# Mutations in a minibinder against a B30.2/SPRY domain

The target is a B30.2/SPRY domain-containing protein from Streblomastix strix.

Target sequence: MSVAHTHLNPSEEDVLVEGETFTHTRDNYHGCTILFNPLINSGIYRFEVSNEHRFTSIGIADDSLPFGQDEVPSKYGWTNVVEYMNDGGMHHIGNLDGWIKGNDPFNKPGDRVALELDMDSSPRTLTFFVNDVEQKNYLTNIPAAVNFYGYIFDFGASFKVVKFKRLAKITSTHGFLSKKWEWGKEWK

Starting binder sequence: MSEEEFAEIALEFIELIKNAKTEPLAYEAAYLFHVFKNRLKDDGDDDDDEARARAILERLRKK

Co-folded model of the target and the binder:
């Protein structure tokens, strides 16, 4: 079921919104962290974007962070966000240069990355997909309420929201090769 | 970007991280260095990488 959604534009100067497409229009390297409503506190959701050009990262943020102009996803602390970088790396609390490996990159134009958020399970989970392929690393212990976000900073960088759906059931399998990472804990 | 130019810029990011007055600034610098490294892997059509990296460094130093 498609979900009516809105966005919080961190900077009208830096981000042009055309339908579901978000483009960085300035050569100033301002970080643009774009949160999406609704705030998710129950249910199962799929949020999927396509990398149109130099899309940097996707993730979730704890309840309603006030991102403004030139603010990176970790502006309000890594305890409040998880980030999936276009090179395949995942980060939460941990070493300053520590990014968890094992997930696929989505750094080519046309690549799609999706987040499947299960707020009804115990513990709550977040699972990633790249071009419809379930990724190895997933999260547990998701906070009680979160927003989806996308991040761009490069001139001409662009992503498009291609799905924002409420699901009747999860599609993730979490097979024996999957690895879970806990929100709120240091990742090594 | 040449290996020499990258090494020079990497040292500037490392020095900025090392000298950051606060932990949030150190994390922001490390994050932007990581983002910069990833851009180099993706970019086949832009020769201004050094100038872009120095613009990032300049912004961070003002914080």
């Amino acid at each position: 079921m498609s979900v009516a959604h809105t966005h919080l534009n961190p900077s009208e100067e830096d981000v042009l919104v055309e339908g579901e497409t978000f483009t960085h229009t300035r050569d100033n390297y301002h970080g643009c962290t774009i949160l999406f409503n609704p705030l998710i506190n129950s249910g199962i959701y799929r949020f999927e974007v396509s990398n149109e050009h130099r899309f940097t990262s996707i993730g979730i943020a704890d309840d309603s962070l006030p991102f403004g102009q030139d603010e990176v996803p970790s502006k309000y602390g890594w305890t409040n966000v998880v980030e999936y970088m276009n090179d395949g790396g995942m980060h939460h609390i941990g070493n300053l240069d520590g990014w968890i490996k094992g997930n696929d990159p989505f750094n080519k134009p046309g690549d799609r990355v999706a987040l499947e958020l299960d707020m009804d399970s115990s513990p709550r989970t977040l699972t990633f997909f790249v071009n419809d392929v379930e990724q190895k690393n997933y999260l547990t212990n998701i906070p009680a309420a979160v927003n989806f976000y996308g991040y761009i900073f490069d001139f001409g960088a662009s992503f498009k929201v291609v799905k924002f759906k409420r699901l009747a059931k999860i599609t993730s399998t979490h097979g024996f090769l999957s690895k879970k990472w806990e929100w709120g804990k240091e990742w090594k | 970007m040449s290996e020499e130019e990258f090494a020079e810029i990497a040292l500037e990011f490392i020095e900025l991280i090392k000298n950051a007055k606060t932990e949030p600034l150190a994390y922001e610098a490390a994050y932007l260095f990581h983002v910069f490294k990833n851009r180099l892997k993706d970019d086949g059509d832009d020769d201004d990488d050094e100038a872009r990296a120095r613009a990032i460094l300049e912004r961070l130093r003002k914080k």

All structures and binding outcomes described here are computed predictions, not measurements.

Round 1. If we introduce E28F, the prediction is much looser binding. In the parent sequence, Glu28 lies on the binder's second helix and rests against target Val72. A phenyl ring might seem a good partner for valine, but the variant cannot be placed reliably on the target. The site may have little room for a rigid, bulky side chain.

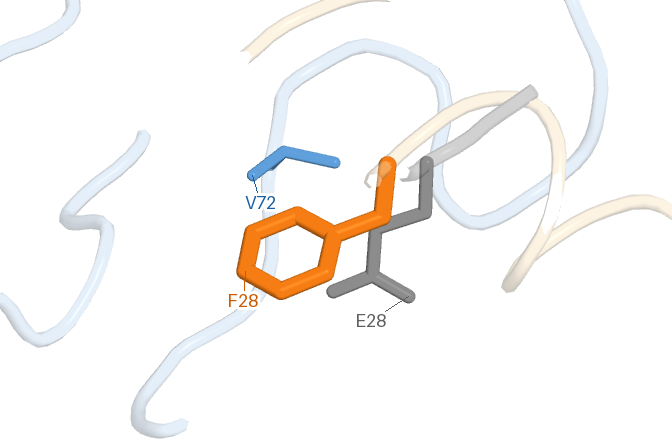
E28F beside target Val72, with the old side chain in gray, the new one in orange and target residues in blue. In every panel, a dashed line is a polar contact in that particular model; the text follows the consensus of the predictions, so the two can differ.

Round 2. Variant H34Y behaves in the model as a binder about equivalent to the parent sequence. Like the histidine, Tyr34 on the second helix lies against target Met85 and Trp99, and it adds a hydrogen bond to target Asp87. Meanwhile, binder Asn38 moves its own hydrogen bond from Asp87 to target Asn86. Either ring appears to cover this patch adequately.

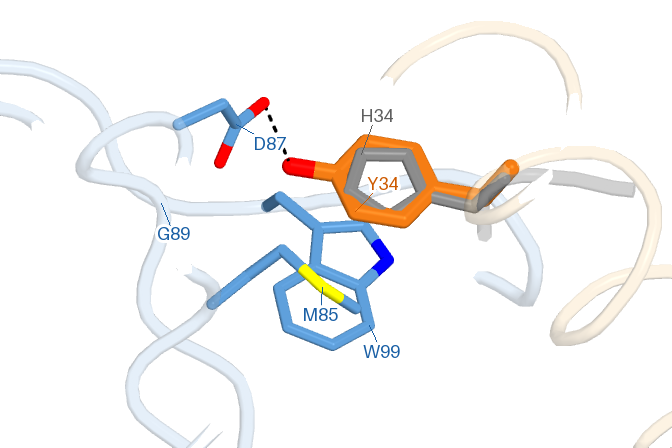
H34Y with target Met85, Asp87, Gly89 and Trp99.

Round 3. With Y31D introduced, the predicted affinity of the binder for the target falls. Tyr31, midway along the second helix, nestles among target Val72, Pro73, Trp78, Met85, Trp99 and Tyr151 and forms a hydrogen bond to target Glu83. The variant has no dependable modelled position. Aspartate probably fails both by removing a ring from a largely hydrophobic pocket and by bringing negative charge toward Glu83.

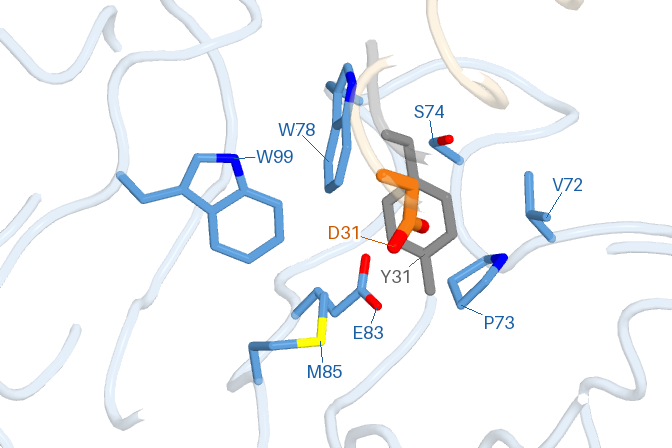
Y31D with target Val72, Pro73, Ser74, Trp78, Glu83, Met85 and Trp99.

Round 4. If the binder is given D43W, it is expected to bind the target far worse. Asp43, near the end of the second helix, forms a salt bridge with target Arg54. Tryptophan cannot supply that charge pairing and is much larger. Either difference could be responsible, since the model finds no convincing arrangement for the complex.

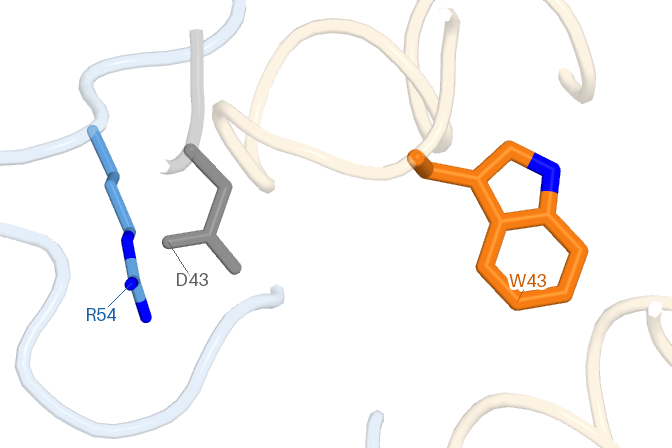
D43W beside target Arg54, with the variant laid onto the earlier design's pose.

Round 5. If we introduce V35I, predicted binding stays about steady. Val35 on the second helix touches target Thr56, Met85 and Phe153. Isoleucine keeps these neighbours and extends to target Tyr151. The site seems to accommodate an extra methylene group without rewarding it.

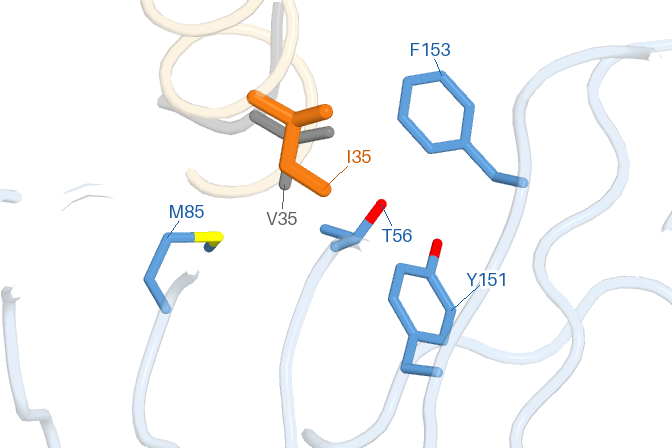
V35I with target Thr56, Met85, Tyr151 and Phe153.

Round 6. Variant Y27N is modelled as roughly the equal of the parent sequence. Tyr27, early in the second helix, leans on target Trp78 and Leu96, whereas the smaller asparagine only grazes them and target Ser74. Binder Asn38 again trades target Asp87 for Asn86 as its hydrogen-bond partner. The ring at position 27 appears to contribute little, despite its hydrophobic surroundings.

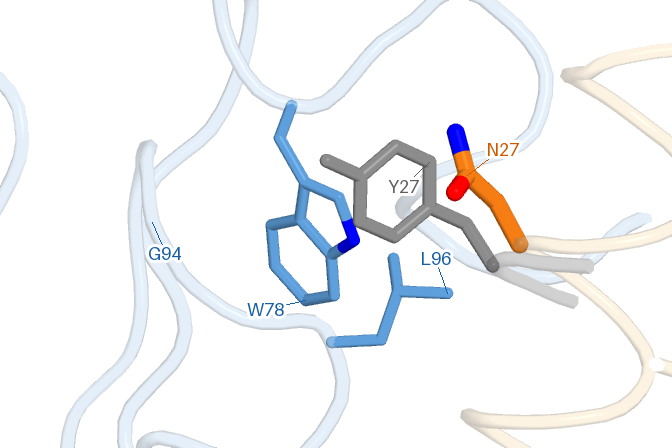
Y27N with target Trp78, Gly94 and Leu96.

Round 7. With I56Y introduced, the computed affinity falls. Ile56 sits on the binder's third helix and makes a nonpolar contact with target Tyr29. The tyrosine variant does not settle into a trustworthy complex, so its contacts cannot be read. One possibility is that its hydroxyl group lands where it has neither room nor a hydrogen-bond partner.

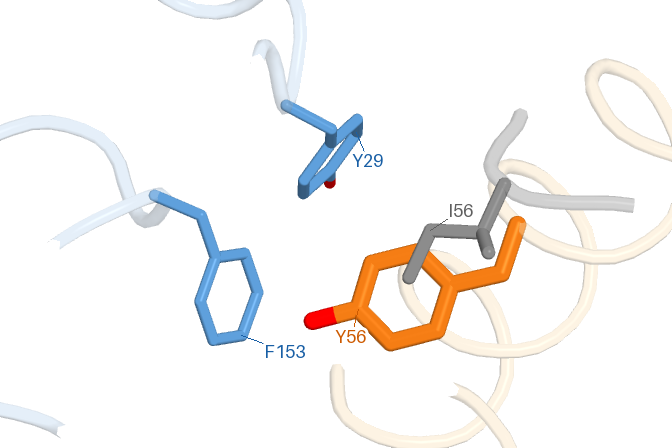
I56Y with target Tyr29 and Phe153.

Round 8. If the binder is given A26V, it is predicted to bind the target about as well as before. Alanine and valine at this second-helix position both just brush target Leu96, so the added bulk finds little to cover. Elsewhere, binder Asn38 switches from target Asp87 to Asn86, and binder Asp43 loses its salt bridge to target Arg54, with no clear net effect.

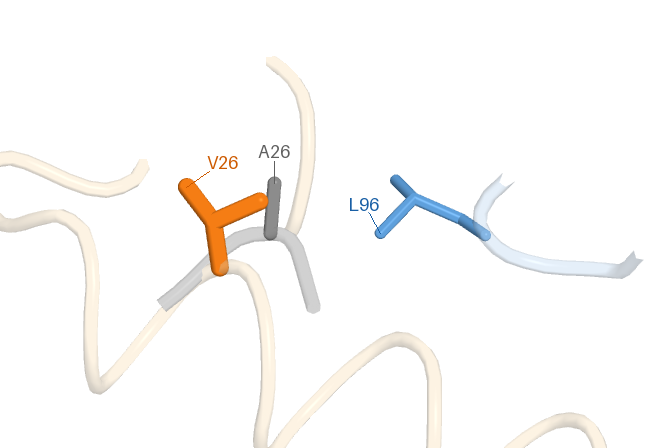
A26V beside target Leu96.

Round 9. If we introduce I56F, the model shows tighter binding. Phe56 keeps the isoleucine's contact with target Tyr29 and also reaches target Phe153. Binder Lys41 gains a salt bridge to target Asp87, Asn38 shifts its hydrogen bond to target Asn86, and Val35 draws away from target Thr56 and Met85. The gain plausibly comes from joining the target's aromatic residues with a wholly nonpolar ring, and the contrast with tyrosine points to the hydroxyl as the earlier liability. I56F enters the parent sequence.

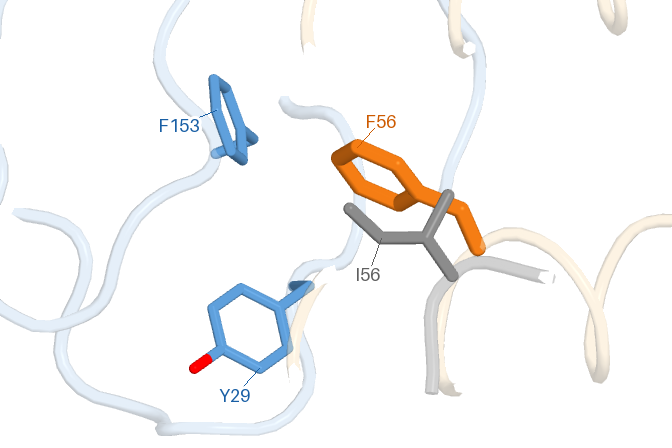
I56F with target Tyr29 and Phe153.

Round 10. Variant R59K behaves as a severely compromised binder in the prediction. Arg59 on the third helix forms hydrogen bonds to the backbone of target Asn28 and Tyr29 and a salt bridge with target Asp70. Lysine pairs with target Asp27 instead, and the whole binder shifts. Binder Tyr27 and Ala30 leave target Leu96, and binder Glu28 leaves target Val72. In this sequence, arginine's branched, hydrogen-bonding tip seems to help hold the binder in register.

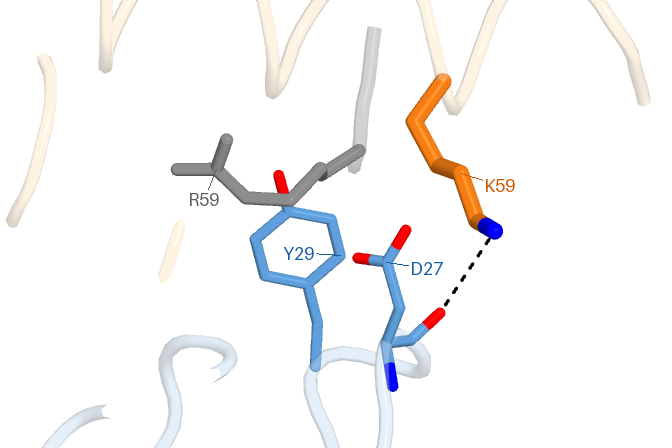
R59K with target Asp27 and Tyr29, with the old binder laid onto the new pose.

Round 11. With R59M introduced, the predicted affinity drops sharply. Methionine is long and flexible like arginine, but it can neither pair with target Asp70 nor donate side-chain hydrogen bonds to the backbone of target Asn28 and Tyr29. No credible binding mode emerges. The likely lesson is that length alone is insufficient beside this polar loop.

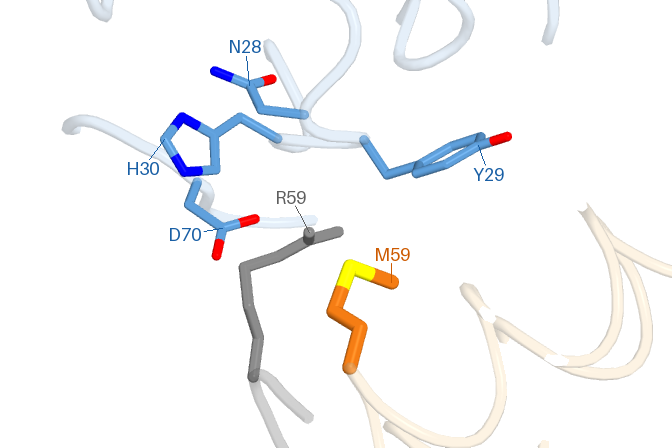
R59M with target Asn28, Tyr29, His30 and Asp70.

Round 12. If the binder is given D42Q, it is expected to bind the target better. Asp42, late in the second helix, forms a hydrogen bond with target Asn107. Glutamine stays in touch with Asn107 but makes its hydrogen bond to target Asn86, while the salt bridge from binder Lys41 to target Asp87 disappears. A longer, neutral amide may suit this site by spanning both asparagines and removing negative charge near Asp87. D42Q joins I56F in the parent sequence.

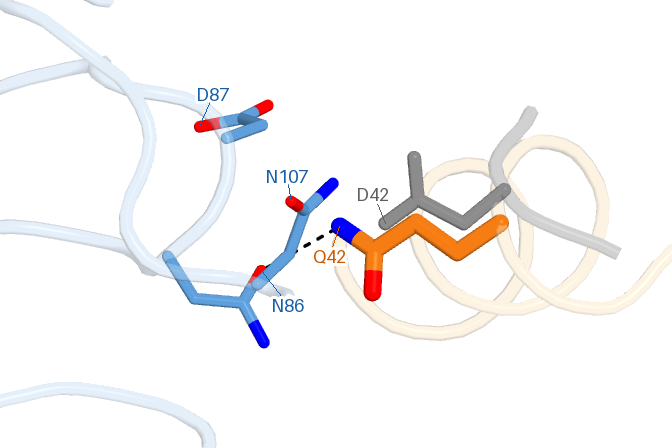
D42Q with target Asn86, Asp87 and Asn107.

Round 13. If we introduce Y27N into this updated parent sequence, the prediction is tighter binding. Asn27 rests against target Leu96 and gives up the tyrosine's contact with target Trp78. The contacts do not explain the gain. The same mutation is neutral in round 6, so its value seems to depend on I56F, D42Q or both. Y27N is carried forward with them.

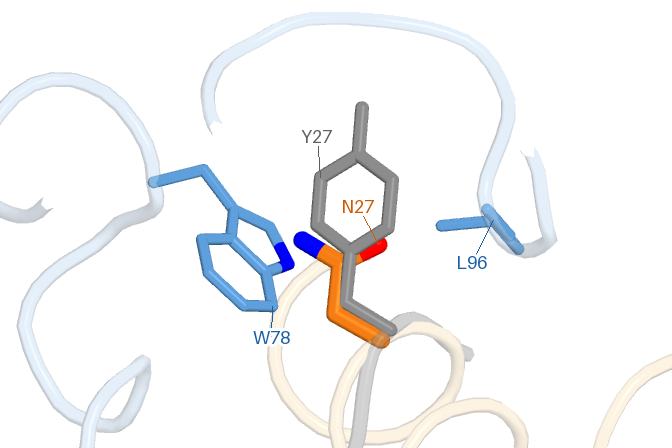
Y27N with target Trp78 and Leu96.

Round 14. Variant D43Y is modelled as a compromised binder. Tyrosine lies along target Arg54 and forms a hydrogen bond to the backbone of target Asn107, but the aspartate's salt bridge is gone. Binder His34 and Asn38 gain contact with target Met85, while Asn27 and Ala30 lose target Leu96 and Ala51 loses target Tyr29. Together with D43W, this suggests that a large ring here disturbs the seating of the binder and is a poor substitute for a small acid.

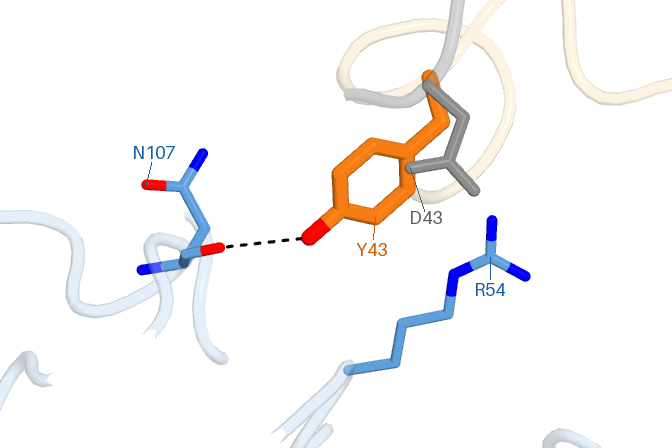
D43Y with target Arg54 and Asn107.

Round 15. With R52A introduced, the computed affinity holds about steady. Arg52 on the third helix touches target Tyr29 and Phe153 and forms a salt bridge with target Asp154, but it also lies close to the positive charge of target Arg54. Alanine keeps only the Tyr29 contact, and binder Arg39 moves from Arg54 closer against Asp154. Lost attraction and relieved repulsion may roughly cancel.

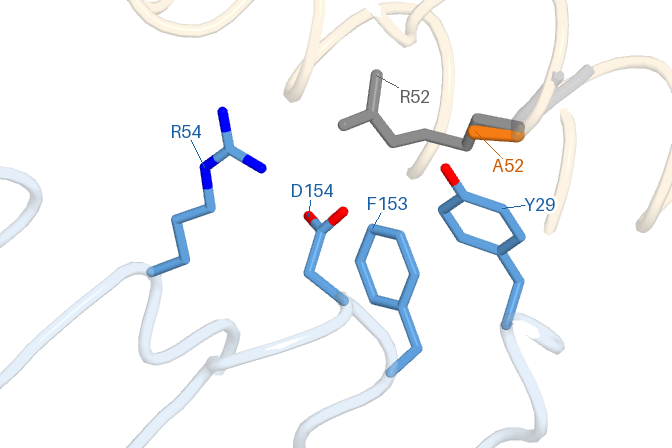
R52A with target Tyr29, Arg54, Phe153 and Asp154.

Round 16. If the binder is given Y31H, it is predicted to bind the target much as the parent sequence does. Histidine retains target Val72, Pro73 and Trp78 and the hydrogen bond to target Glu83, and adds a hydrogen bond to target Ser74. It no longer reaches target Met85, Trp99 or Tyr151, although binder Asn38 now touches Met85. Set beside Y31D, this suggests that the pocket needs a ring able to donate a hydrogen bond, with some latitude in size.

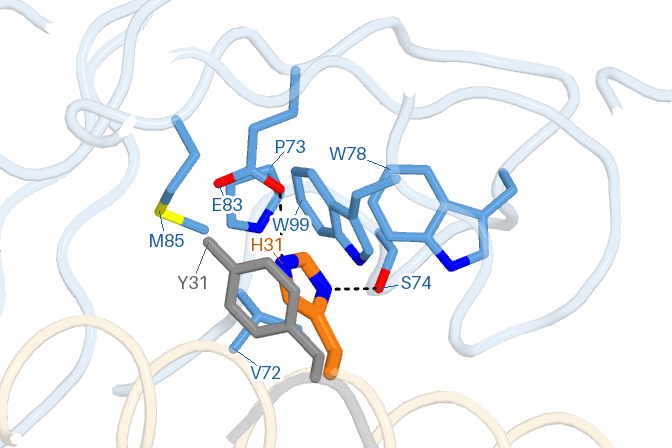
Y31H with target Val72, Pro73, Ser74, Trp78, Glu83, Met85 and Trp99.

Round 17. If we introduce L32I, the model shows much looser binding. Both isomers touch target Val72 from the second helix, so the local contact does not account for the loss. The changes appear on the third helix, where Ala51 loses target Tyr29, Arg52 loses target Phe153, and Arg59 lies against Tyr29 and less closely against target Asp70. Isoleucine branches nearer the backbone, which may alter how the two helices fit together.

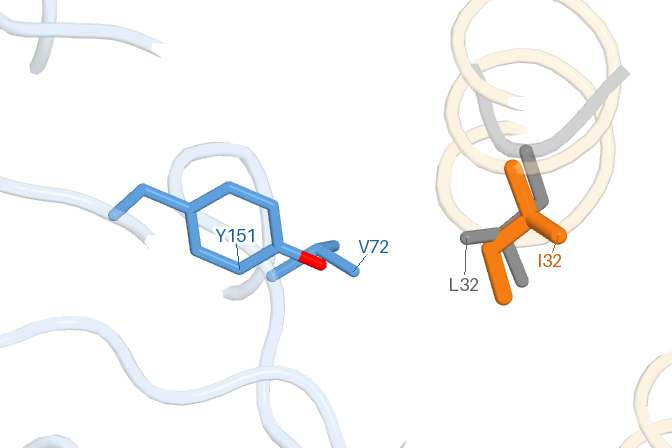
L32I with target Val72 and Tyr151.

Round 18. Variant R59K, made in the current parent sequence, behaves in the model as an about equivalent binder. This time lysine keeps the salt bridge to target Asp70 and the hydrogen bond to the backbone of target Tyr29. It gives up target Asn28 and His30, and binder Glu28 loses target Val72. D42Q and Y27N, both absent in round 10, may steady the complex enough for lysine to serve, though neither can be credited alone.

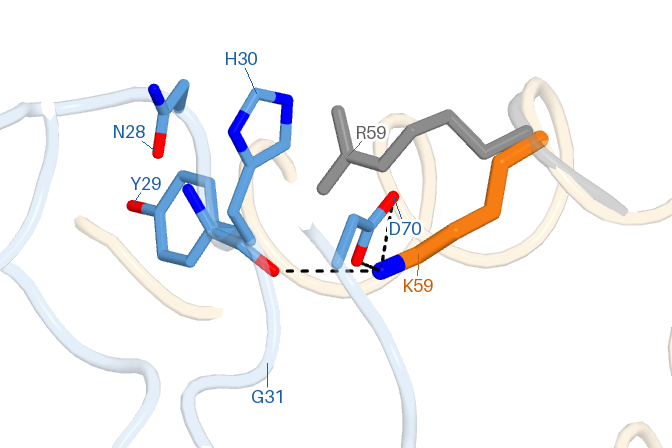
R59K with target Asn28, Tyr29, His30, Gly31 and Asp70.

The best design overall carries Y27N, D42Q and I56F. It is predicted to bind far better than the starting design, and its interface is modelled with confidence.

Final binder sequence: MSEEEFAEIALEFIELIKNAKTEPLANEAAYLFHVFKNRLKQDGDDDDDEARARAFLERLRKK

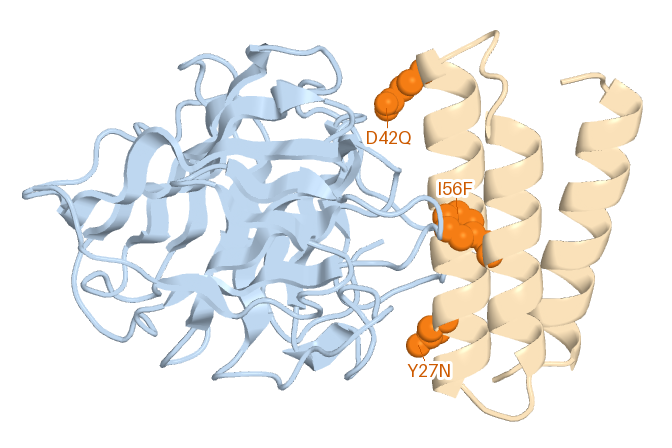
The whole final complex, with the target in pale blue, the binder in pale orange and the side chains that differ from the start as orange spheres.

On the binder's second helix, the predictions favor a hydrogen-bonding ring, tyrosine or histidine, at position 31, facing target Val72, Pro73, Trp78 and Glu83. Around it, they accept histidine or tyrosine at 34 against target Trp99, and valine or isoleucine at 35 against target Phe153. They prefer leucine at 32 and glutamate at 28, both beside target Val72. The polar end of this helix does best with glutamine at 42, between target Asn86 and Asn107, and aspartate at 43, opposite target Arg54. Asparagine at 27 is favored once Phe56 and Gln42 are present.

On the third helix, the predictions favor phenylalanine at 56, next to target Phe153, and a positive charge at 59 that can reach target Asp70 and the backbone of Tyr29. Arginine is the safer choice there, because lysine is tolerated in only one of the two backgrounds tried. The arginine at 52 appears dispensable. The predictions argue against large rings at 28 and 43, an acid at 31, isoleucine at 32, tyrosine at 56 and a nonpolar side chain at 59.